# Shaping an antibody against a DUF2283 protein

The target is a bacterial DUF2283 domain-containing protein. Its site spans several strands and adjoining loops, where charged side chains mix with hydrophobic ones.

Target sequence: MKLKYFPDTDTLHITLSDGKVIETKDLNENILIDLDKDGKVISMTIEHARQKDKSLDVSYQTISSSSI

The binder is an antibody Fv, which starts as: VH: EVQLLESGGGLVQPGGSLRLSCAASGFTLSSYKMSWVRQAPGKGLEWVSSIRVAIGETYYADSVKGRFTISRDNSKNTLYLQMNSLRAEDTAVYYCARLVRFSISTGRPTEVWGQGTTVTVSS VL: QAVLTQPASLSASPGASASLTCTLRSGINVGDYYIYWYQQKPGSPPQYLLRYFSDSRKQQGSGVPSRFSGSKDASANAGILLISGLQSEDEADYYCMIRDDGRSVFGGGTKLTVL

This is the structural model for those sequences.
Amino acid sequence: MKLKYFPDTDTLHITLSDGKVIETKDLNENILIDLDKDGKVISMTIEHARQKDKSLDVSYQTISSSSI
Amino acid sequence: EVQLLESGGGLVQPGGSLRLSCAASGFTLSSYKMSWVRQAPGKGLEWVSSIRVAIGETYYADSVKGRFTISRDNSKNTLYLQMNSLRAEDTAVYYCARLVRFSISTGRPTEVWGQGTTVTVSS
Amino acid sequence: QAVLTQPASLSASPGASASLTCTLRSGINVGDYYIYWYQQKPGSPPQYLLRYFSDSRKQQGSGVPSRFSGSKDASANAGILLISGLQSEDEADYYCMIRDDGRSVFGGGTKLTVL
């Protein structure tokens, strides 16, 4: 999974797989999804990615199941 | 009120250069994939180049790759096509287009074409 | 070898139906693509008509009459534009198009004559 942020357009592009894109759809006014022939999501483009007042903040966490 | 207006066409000698412009109004270019499509006199449509404006990702037809460069100026809401090493076979009407994209929320495909600008490559 | 092949011309009578074909080259499968259809009248830019992937995945352009419809012939590896109830204003050039990984490819076009 690759993330690219484009400051000039405030856009976050997320690549989820390496398939061939045959269709791009608007999910809403800020989110595009790129789909393969089977409807699998290849990538997403999220516009207006910054929240109101600050730089882009991106983090991830792996949520572990509890162990004894 | 969504419009595209091409300009910059003209007569040029083989090997010359020309820059086409496409001014967009009624929408923001940065939200769209924009394309150049050409049509030689009496011939069919040929896709030339596209750009996903928000991420700057560009695509070219094999016939123009290495000679043409698609670009944009988001502050002017304007798309460009820089054409170098022009050949007689590049003679065409060049359209700027926002090709159709389906929206899940509205279900209505929208597409916008300009009226075209004519490029003639002749000695 | 052309990616999309269309017959150069087709004639049909007013009130009849016209079936315009768009054949994909060997090595690519019509079942994997949306087939986009465009109409172009002299002196005007092209106009989007519709696209067809399957009966459940298809979209008509705004203001395009329902007598324009899309389908596919898998055995011929072809997309089909059907125009029923032909009218004189349907006389135009018709292009198919596919999108493939950021590229767009048009067919050579079919001139439809209504006579």
């Amino acid at each position: 999974m690759k993330l690219k942020y484009f400051p000039d357009t405030d856009t976050l592009h997320i690549t989820l797989s390496d398939g061939k894109v045959i269709e791009t759809k608007d999910l809403n006014e800020n989110i595009l999804i790129d789909l393969d022939k089977d409807g699998k999501v290849i990538s997403m483009t999220i516009e207006h990615a910054r929240q109101k007042d600050k730089s882009l903040d991106v983090s991830y966490q792996t949520i572990s199941s509890s162990s004894i | 009120e969504v419009q595209l207006l091409e300009s910059g066409g003209g007569l040029v000698q083989p090997g010359g250069s020309l820059r086409l412009s496409c001014a967009a109004s009624g929408f923001t270019l940065s939200s769209y994939k924009m394309s150049w499509v050409r049509q030689a006199p009496g011939k069919g449509l040929e896709w030339v180049s596209s750009i996903r404006v928000a991420i700057g990702e560009t695509y070219y037809a094999d016939s123009v790759k290495g000679r043409f460069t698609i670009s944009r100026d988001n502050s002017k809401n304007t798309l460009y096509l820089q054409m170098n090493s022009l050949r007689a076979e590049d003679t065409a009407v060049y359209y700027c287009a926002r090709l159709v994209r389906f929206s899940i929320s509205t279900g209505r495909p929208t597409e916008v074409w300009g009226q075209g600008t004519t490029v003639t490559v002749s000695s | 070898q052309a990616v999309l092949t269309q017959p150069a011309s087709l004639s049909a009578s007013p009130g009849a139906s016209a079936s315009l074909t768009c054949t994909l080259r060997s090595g690519i499968n019509v079942g994997d693509y949306y087939i986009y259809w465009y109409q172009q009248k002299p002196g005007s830019p092209p106009q989007y008509l519709l696209r067809y992937f399957s009966d459940s995945r298809k979209q008509q352009g705004s203001g395009v009459p329902s007598r324009f419809s899309g389908s596919k012939d898998a055995s011929a590896n072809a997309g089909i534009l059907l125009i029923s109830g032909l009218q004189s204003e349907d006389e135009a050039d018709y292009y198919c198009m596919i999108r493939d990984d950021g590229r767009s490819v048009f067919g050579g076009g079919t001139k439809l004559t209504v006579l």

Binder residues are marked HC (heavy chain) or LC (light chain) and numbered sequentially along each chain; unmarked residues belong to the target. All structures and effects on binding here are computed, not measured. Each design modifies the best one so far, called the baseline.

## 1. HC position 55

How does HC Ile55 to Trp change affinity? It is predicted to lower it sharply. The isoleucine, in CDR-H2, rests against the target's Phe6 and His13, while the variant cannot be placed reliably. The indole may be too bulky for this patch.

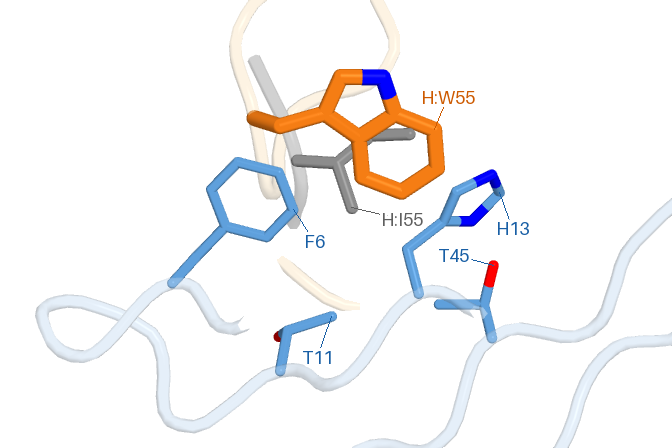
HC Ile55 to Trp near Phe6 and His13, with the old side chain gray, the new one orange and target residues blue. In every panel, a dashed line is a polar contact in that particular model; the discussion ignores those that don't recur across predictions.

## 2. LC positions 33 and 53

True or false: LC Tyr33 to Gln with LC Phe53 to Met would boost affinity. False; predicted affinity falls. Both rings lie against Ile22, and their replacements have no dependable pose. Flexible chains may cover that hydrophobic residue less well.

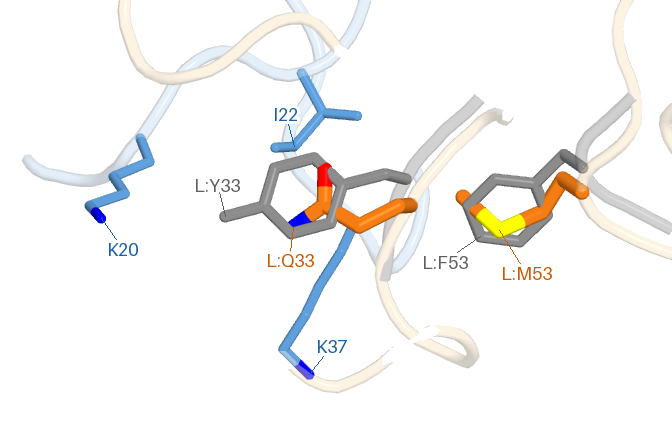
LC Tyr33 to Gln and LC Phe53 to Met around Ile22.

## 3. HC positions 103 and 104

Is HC Ser103 to Asp with HC Ile104 to Pro a gain or a loss for binding? A predicted loss. HC Ser103 grazes Asp26, while HC Ile104 contacts Lys25 and Leu27 and pairs its backbone with that of Asp26. The new geometry is uncertain, but proline lacks an amide hydrogen for such pairing, and aspartate could repel Asp26.

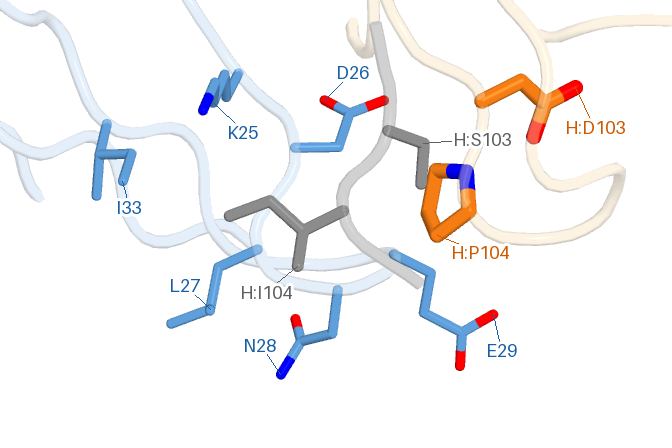
HC Ser103 to Asp and HC Ile104 to Pro, overlaid on the earlier pose near Lys25, Asp26 and Leu27.

## 4. HC positions 31 and 55

In the model, does HC Ser31 to Asn with HC Ile55 to Phe tighten or loosen the complex? It loosens it greatly, leaving no trustworthy pose. Another aromatic beside Phe6 and His13 suggests crowding again, although disturbing the serine's hydrogen bond to Glu47 could also matter.

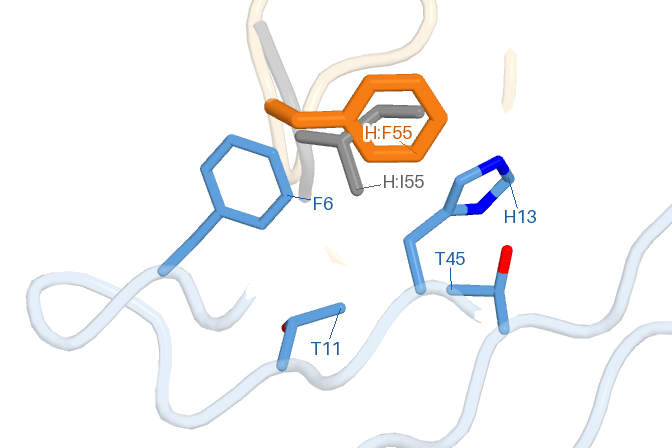
HC Ile55 to Phe beside Phe6 and His13.

## 5. LC position 100

What does LC Asp100 to Glu do to affinity? Computed affinity rises, and this becomes the baseline. Either acid lies against Lys20 and forms a salt bridge with it, so the contacts alone do not explain the gain. Perhaps the extra methylene lets CDR-L3 reach the lysine more comfortably.

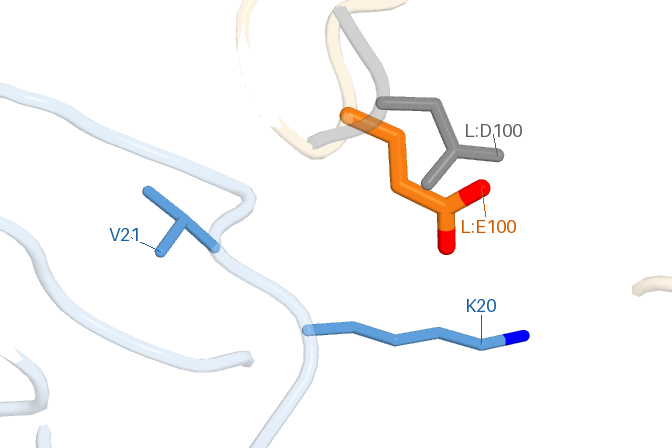
LC Asp100 to Glu beside Lys20 and Val21.

## 6. HC positions 54 and 102

True or false: HC Ala54 to Ser with HC Phe102 to Tyr would strengthen binding. False; predicted affinity stays about level, and the baseline stands. HC residue 54 still touches Thr11 and hydrogen-bonds to Thr9, and HC residue 102 still pairs with Asp26. These bonds use the binder's backbone, which may explain why added hydroxyls matter little.

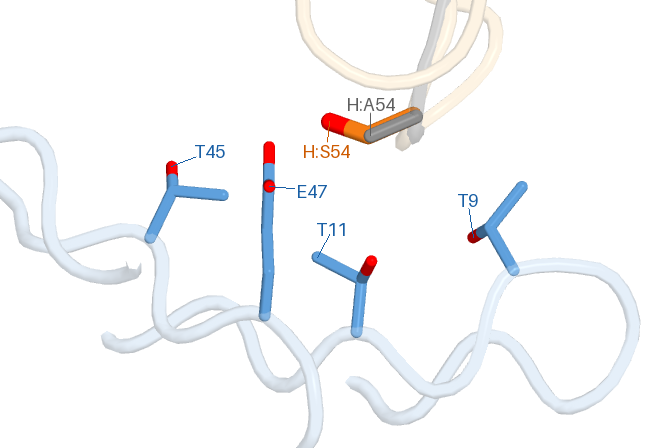
HC Ala54 to Ser near Thr9 and Thr11.

## 7. HC position 52 and LC position 100

Would you call HC Arg52 to Tyr with LC Glu100 to Asp a gain or a loss? A large predicted loss, with no reliable pose. The arginine forms a salt bridge with Asp34 and a hydrogen bond with Thr45, and tyrosine cannot supply its charge. The LC substitution also undoes an earlier gain, so both probably contribute.

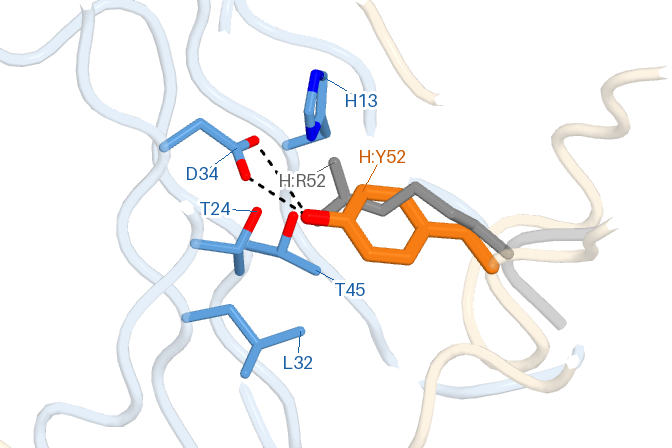
HC Arg52 to Tyr near Asp34 and Thr45.

## 8. HC positions 54 and 104

Does HC Ala54 to Ser with HC Ile104 to Trp tighten or loosen the modelled complex? It tightens it, and both substitutions enter the baseline. The serine retains alanine's contacts. The tryptophan keeps the backbone bond to Asp26 and extends the packing beyond Lys25 and Leu27 to Asp26, Ile33 and Leu35. Broader hydrophobic cover is a plausible cause, though this pair does not isolate it.

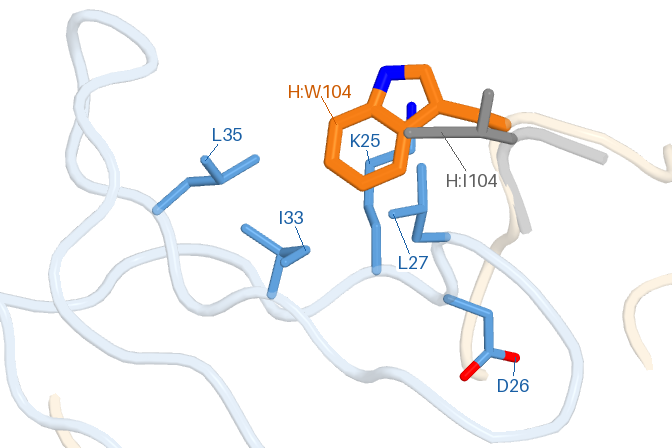
HC Ile104 to Trp among Lys25, Leu27, Ile33 and Leu35.

## 9. HC position 30 and LC position 101

How does HC Ser30 to Arg with LC Asp101 to Thr change affinity? Hardly at all in the prediction, so neither is kept. Where serine only brushes Glu47, arginine touches Thr9 and hydrogen-bonds to His48. Threonine preserves the hydrogen bonds to Val21 but gives up packing against Lys20. A gain and a loss may cancel, or both may be negligible.

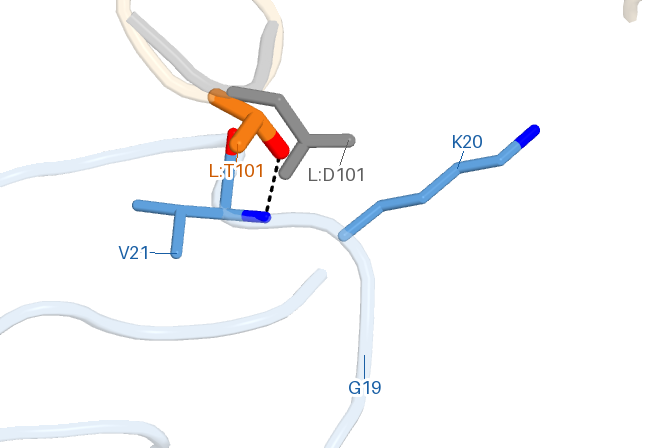
LC Asp101 to Thr beside Lys20 and Val21.

## 10. LC positions 32 and 101

True or false: LC Asp32 to Lys with LC Asp101 to Phe would raise affinity. False; predicted affinity drops steeply, and the pose becomes uncertain. LC Asp32 sits against Lys37, which could repel a lysine. LC Asp101 lies against Lys20 and bonds to the Val21 backbone, partly through a side chain whose polarity phenylalanine cannot replace.

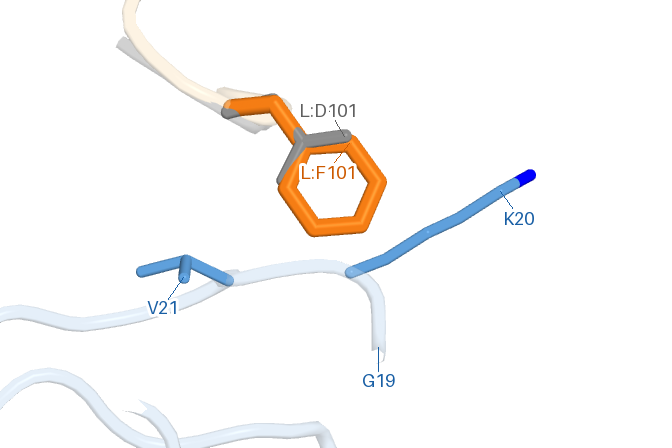
LC Asp101 to Phe, overlaid on the earlier pose near Lys20 and Val21.

## 11. HC position 30 and LC position 99

Is HC Ser30 to Arg with LC Arg99 to Glu a gain or a loss? A predicted gain, and both are carried forward. HC Arg30 again trades a glancing touch on Glu47 for contacts with Thr9 and His48. LC residue 99 only skims Val21 and Ile22, before and after. Its charge reversal might suit nearby Lys20, but neither substitution is tested alone.

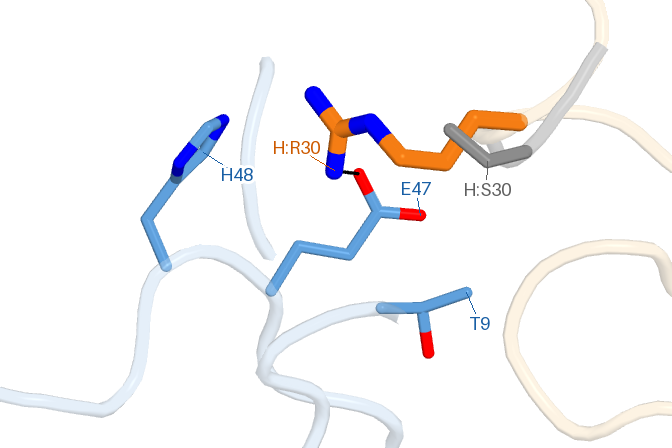
HC Ser30 to Arg near Thr9, Glu47 and His48.

## 12. HC position 104 and LC position 100

In the model, does HC Trp104 to Pro with LC Glu100 to Asp tighten or loosen the complex? It loosens it greatly. Proline loses the broad packing and the backbone bond to Asp26, keeping only faint contact with Asp26 and Leu27. The aspartate still bridges to Lys20, though design 5 suggests that it adds to the loss.

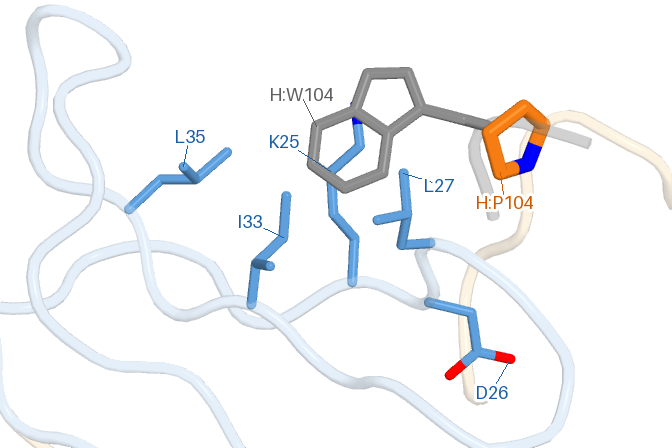
HC Trp104 to Pro near Asp26, Leu27 and Ile33.

## 13. LC positions 33 and 99

How does LC Tyr33 to Phe with LC Glu99 to Tyr affect affinity? Computed affinity falls a long way. LC residue 33 loses its steady hold on Ile22, which the new tyrosine scarcely reaches. LC Asp101, itself unchanged, also loses its hydrogen bonds to Val21, suggesting that CDR-L3 shifts.

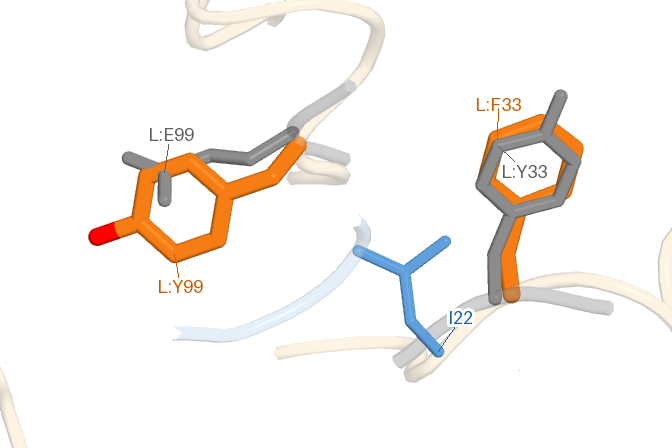
LC Tyr33 to Phe and LC Glu99 to Tyr around Ile22.

## 14. HC positions 30 and 104

True or false: HC Arg30 to Asn with HC Trp104 to Ala would improve binding. False; predicted affinity goes down. Asparagine drops the His48 bond and merely grazes Thr9 and Glu47. Alanine keeps the backbone bond to Asp26 but packs only against Leu27. New packing between LC Arg51 and Glu23 apparently cannot compensate.

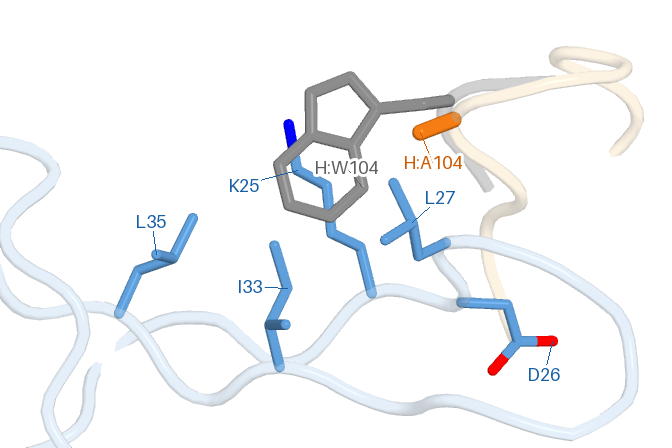
HC Trp104 to Ala near Asp26, Leu27 and Leu35.

## 15. HC position 54 and LC position 101

Gain or loss: HC Ser54 to Leu with LC Asp101 to Glu? A heavy predicted loss, and the model cannot settle on a pose. Branched leucine may fit poorly where serine meets Thr9 and Thr11, or the longer acid may misalign the hydrogen bonds to Val21. We cannot tell which.

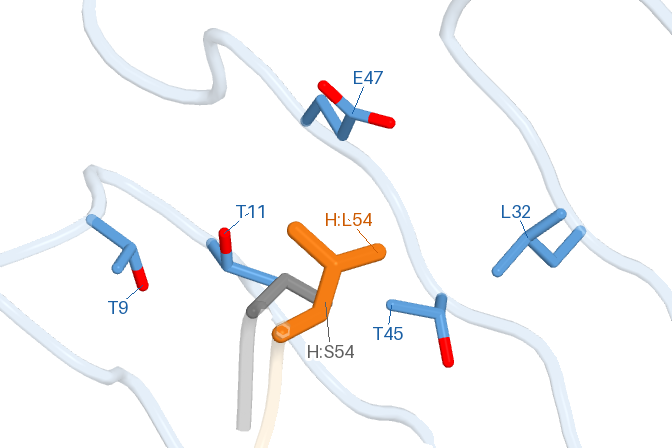
HC Ser54 to Leu near Thr9, Thr11 and Glu47.

## 16. HC positions 32 and 54

Does HC Tyr32 to Arg with HC Ser54 to Tyr tighten or loosen the modelled complex? It tightens it, giving a new baseline. HC Tyr32 has no steady contact, whereas arginine forms a salt bridge with Asp26 and rests against Leu32. HC Tyr54 keeps the backbone bond to Thr9 and covers Thr9 and Glu47 as well as Thr11, so a large residue can fit here.

Meanwhile, HC Arg30 leaves Thr9 and His48 to lie against Glu47 and hydrogen-bond with Asn30 and the Glu29 backbone. Any of these changes could contribute.

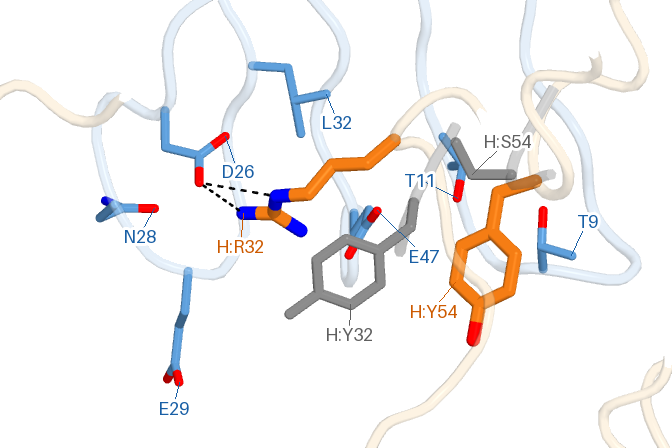
HC Tyr32 to Arg and HC Ser54 to Tyr with Thr9, Thr11, Asp26, Leu32 and Glu47.

## 17. HC position 104

How does HC Trp104 to Ile change affinity? It is predicted to leave it about the same, so the baseline keeps tryptophan. Isoleucine holds Lys25, Leu27 and the backbone bond to Asp26, but no longer reaches Ile33 or Leu35. HC Phe102 also loses its packing against Lys25, and LC Tyr34 its hydrogen bond to Glu23. These contacts seem dispensable here, which cautions against crediting design 8 to tryptophan alone.

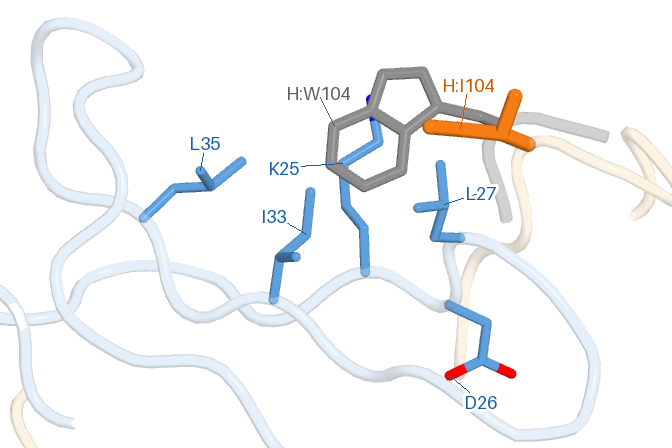
HC Trp104 to Ile among Lys25, Leu27, Ile33 and Leu35.

## What does this target want?

The best overall is design 16, predicted to bind far better than the start. It carries HC Arg30, HC Arg32, HC Tyr54, HC Trp104, LC Glu99 and LC Glu100, and its interface is modelled with confidence.

Final sequence: VH: EVQLLESGGGLVQPGGSLRLSCAASGFTLRSRKMSWVRQAPGKGLEWVSSIRVYIGETYYADSVKGRFTISRDNSKNTLYLQMNSLRAEDTAVYYCARLVRFSWSTGRPTEVWGQGTTVTVSS VL: QAVLTQPASLSASPGASASLTCTLRSGINVGDYYIYWYQQKPGSPPQYLLRYFSDSRKQQGSGVPSRFSGSKDASANAGILLISGLQSEDEADYYCMIEEDGRSVFGGGTKLTVL

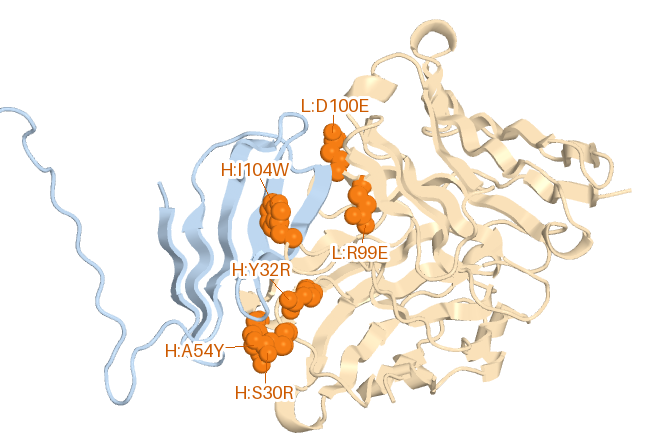
The final complex, with the target pale blue, the binder pale orange and side chains that differ from the start as orange spheres.

The predictions favor arginines facing the target's acids: HC Arg32 and HC Arg101 at Asp26, HC Arg52 at Asp34, HC Arg30 at Glu47, and LC Arg51 and LC Arg57 at Glu23. Near Lys20 they favor an acidic CDR-L3, with the clearest evidence for LC Glu100. LC position 101 seems to need a short polar side chain that bonds to Val21.

They also favor backbone pairing between CDR-H3 and Asp26, supported by tryptophan or isoleucine at HC position 104. Elsewhere, the preferred packing puts HC Ile55 against Phe6 and His13, HC Tyr54 over Thr9 and Thr11, and LC Tyr33 and LC Phe53 around Ile22.

The modelled losses argue against aromatics at HC position 55, proline or alanine at HC position 104, lysine facing Lys37, larger residues at LC position 101, and replacing HC Arg52 or LC Tyr33. Most of these warnings come from paired substitutions, so they are less certain than the one against HC Trp55.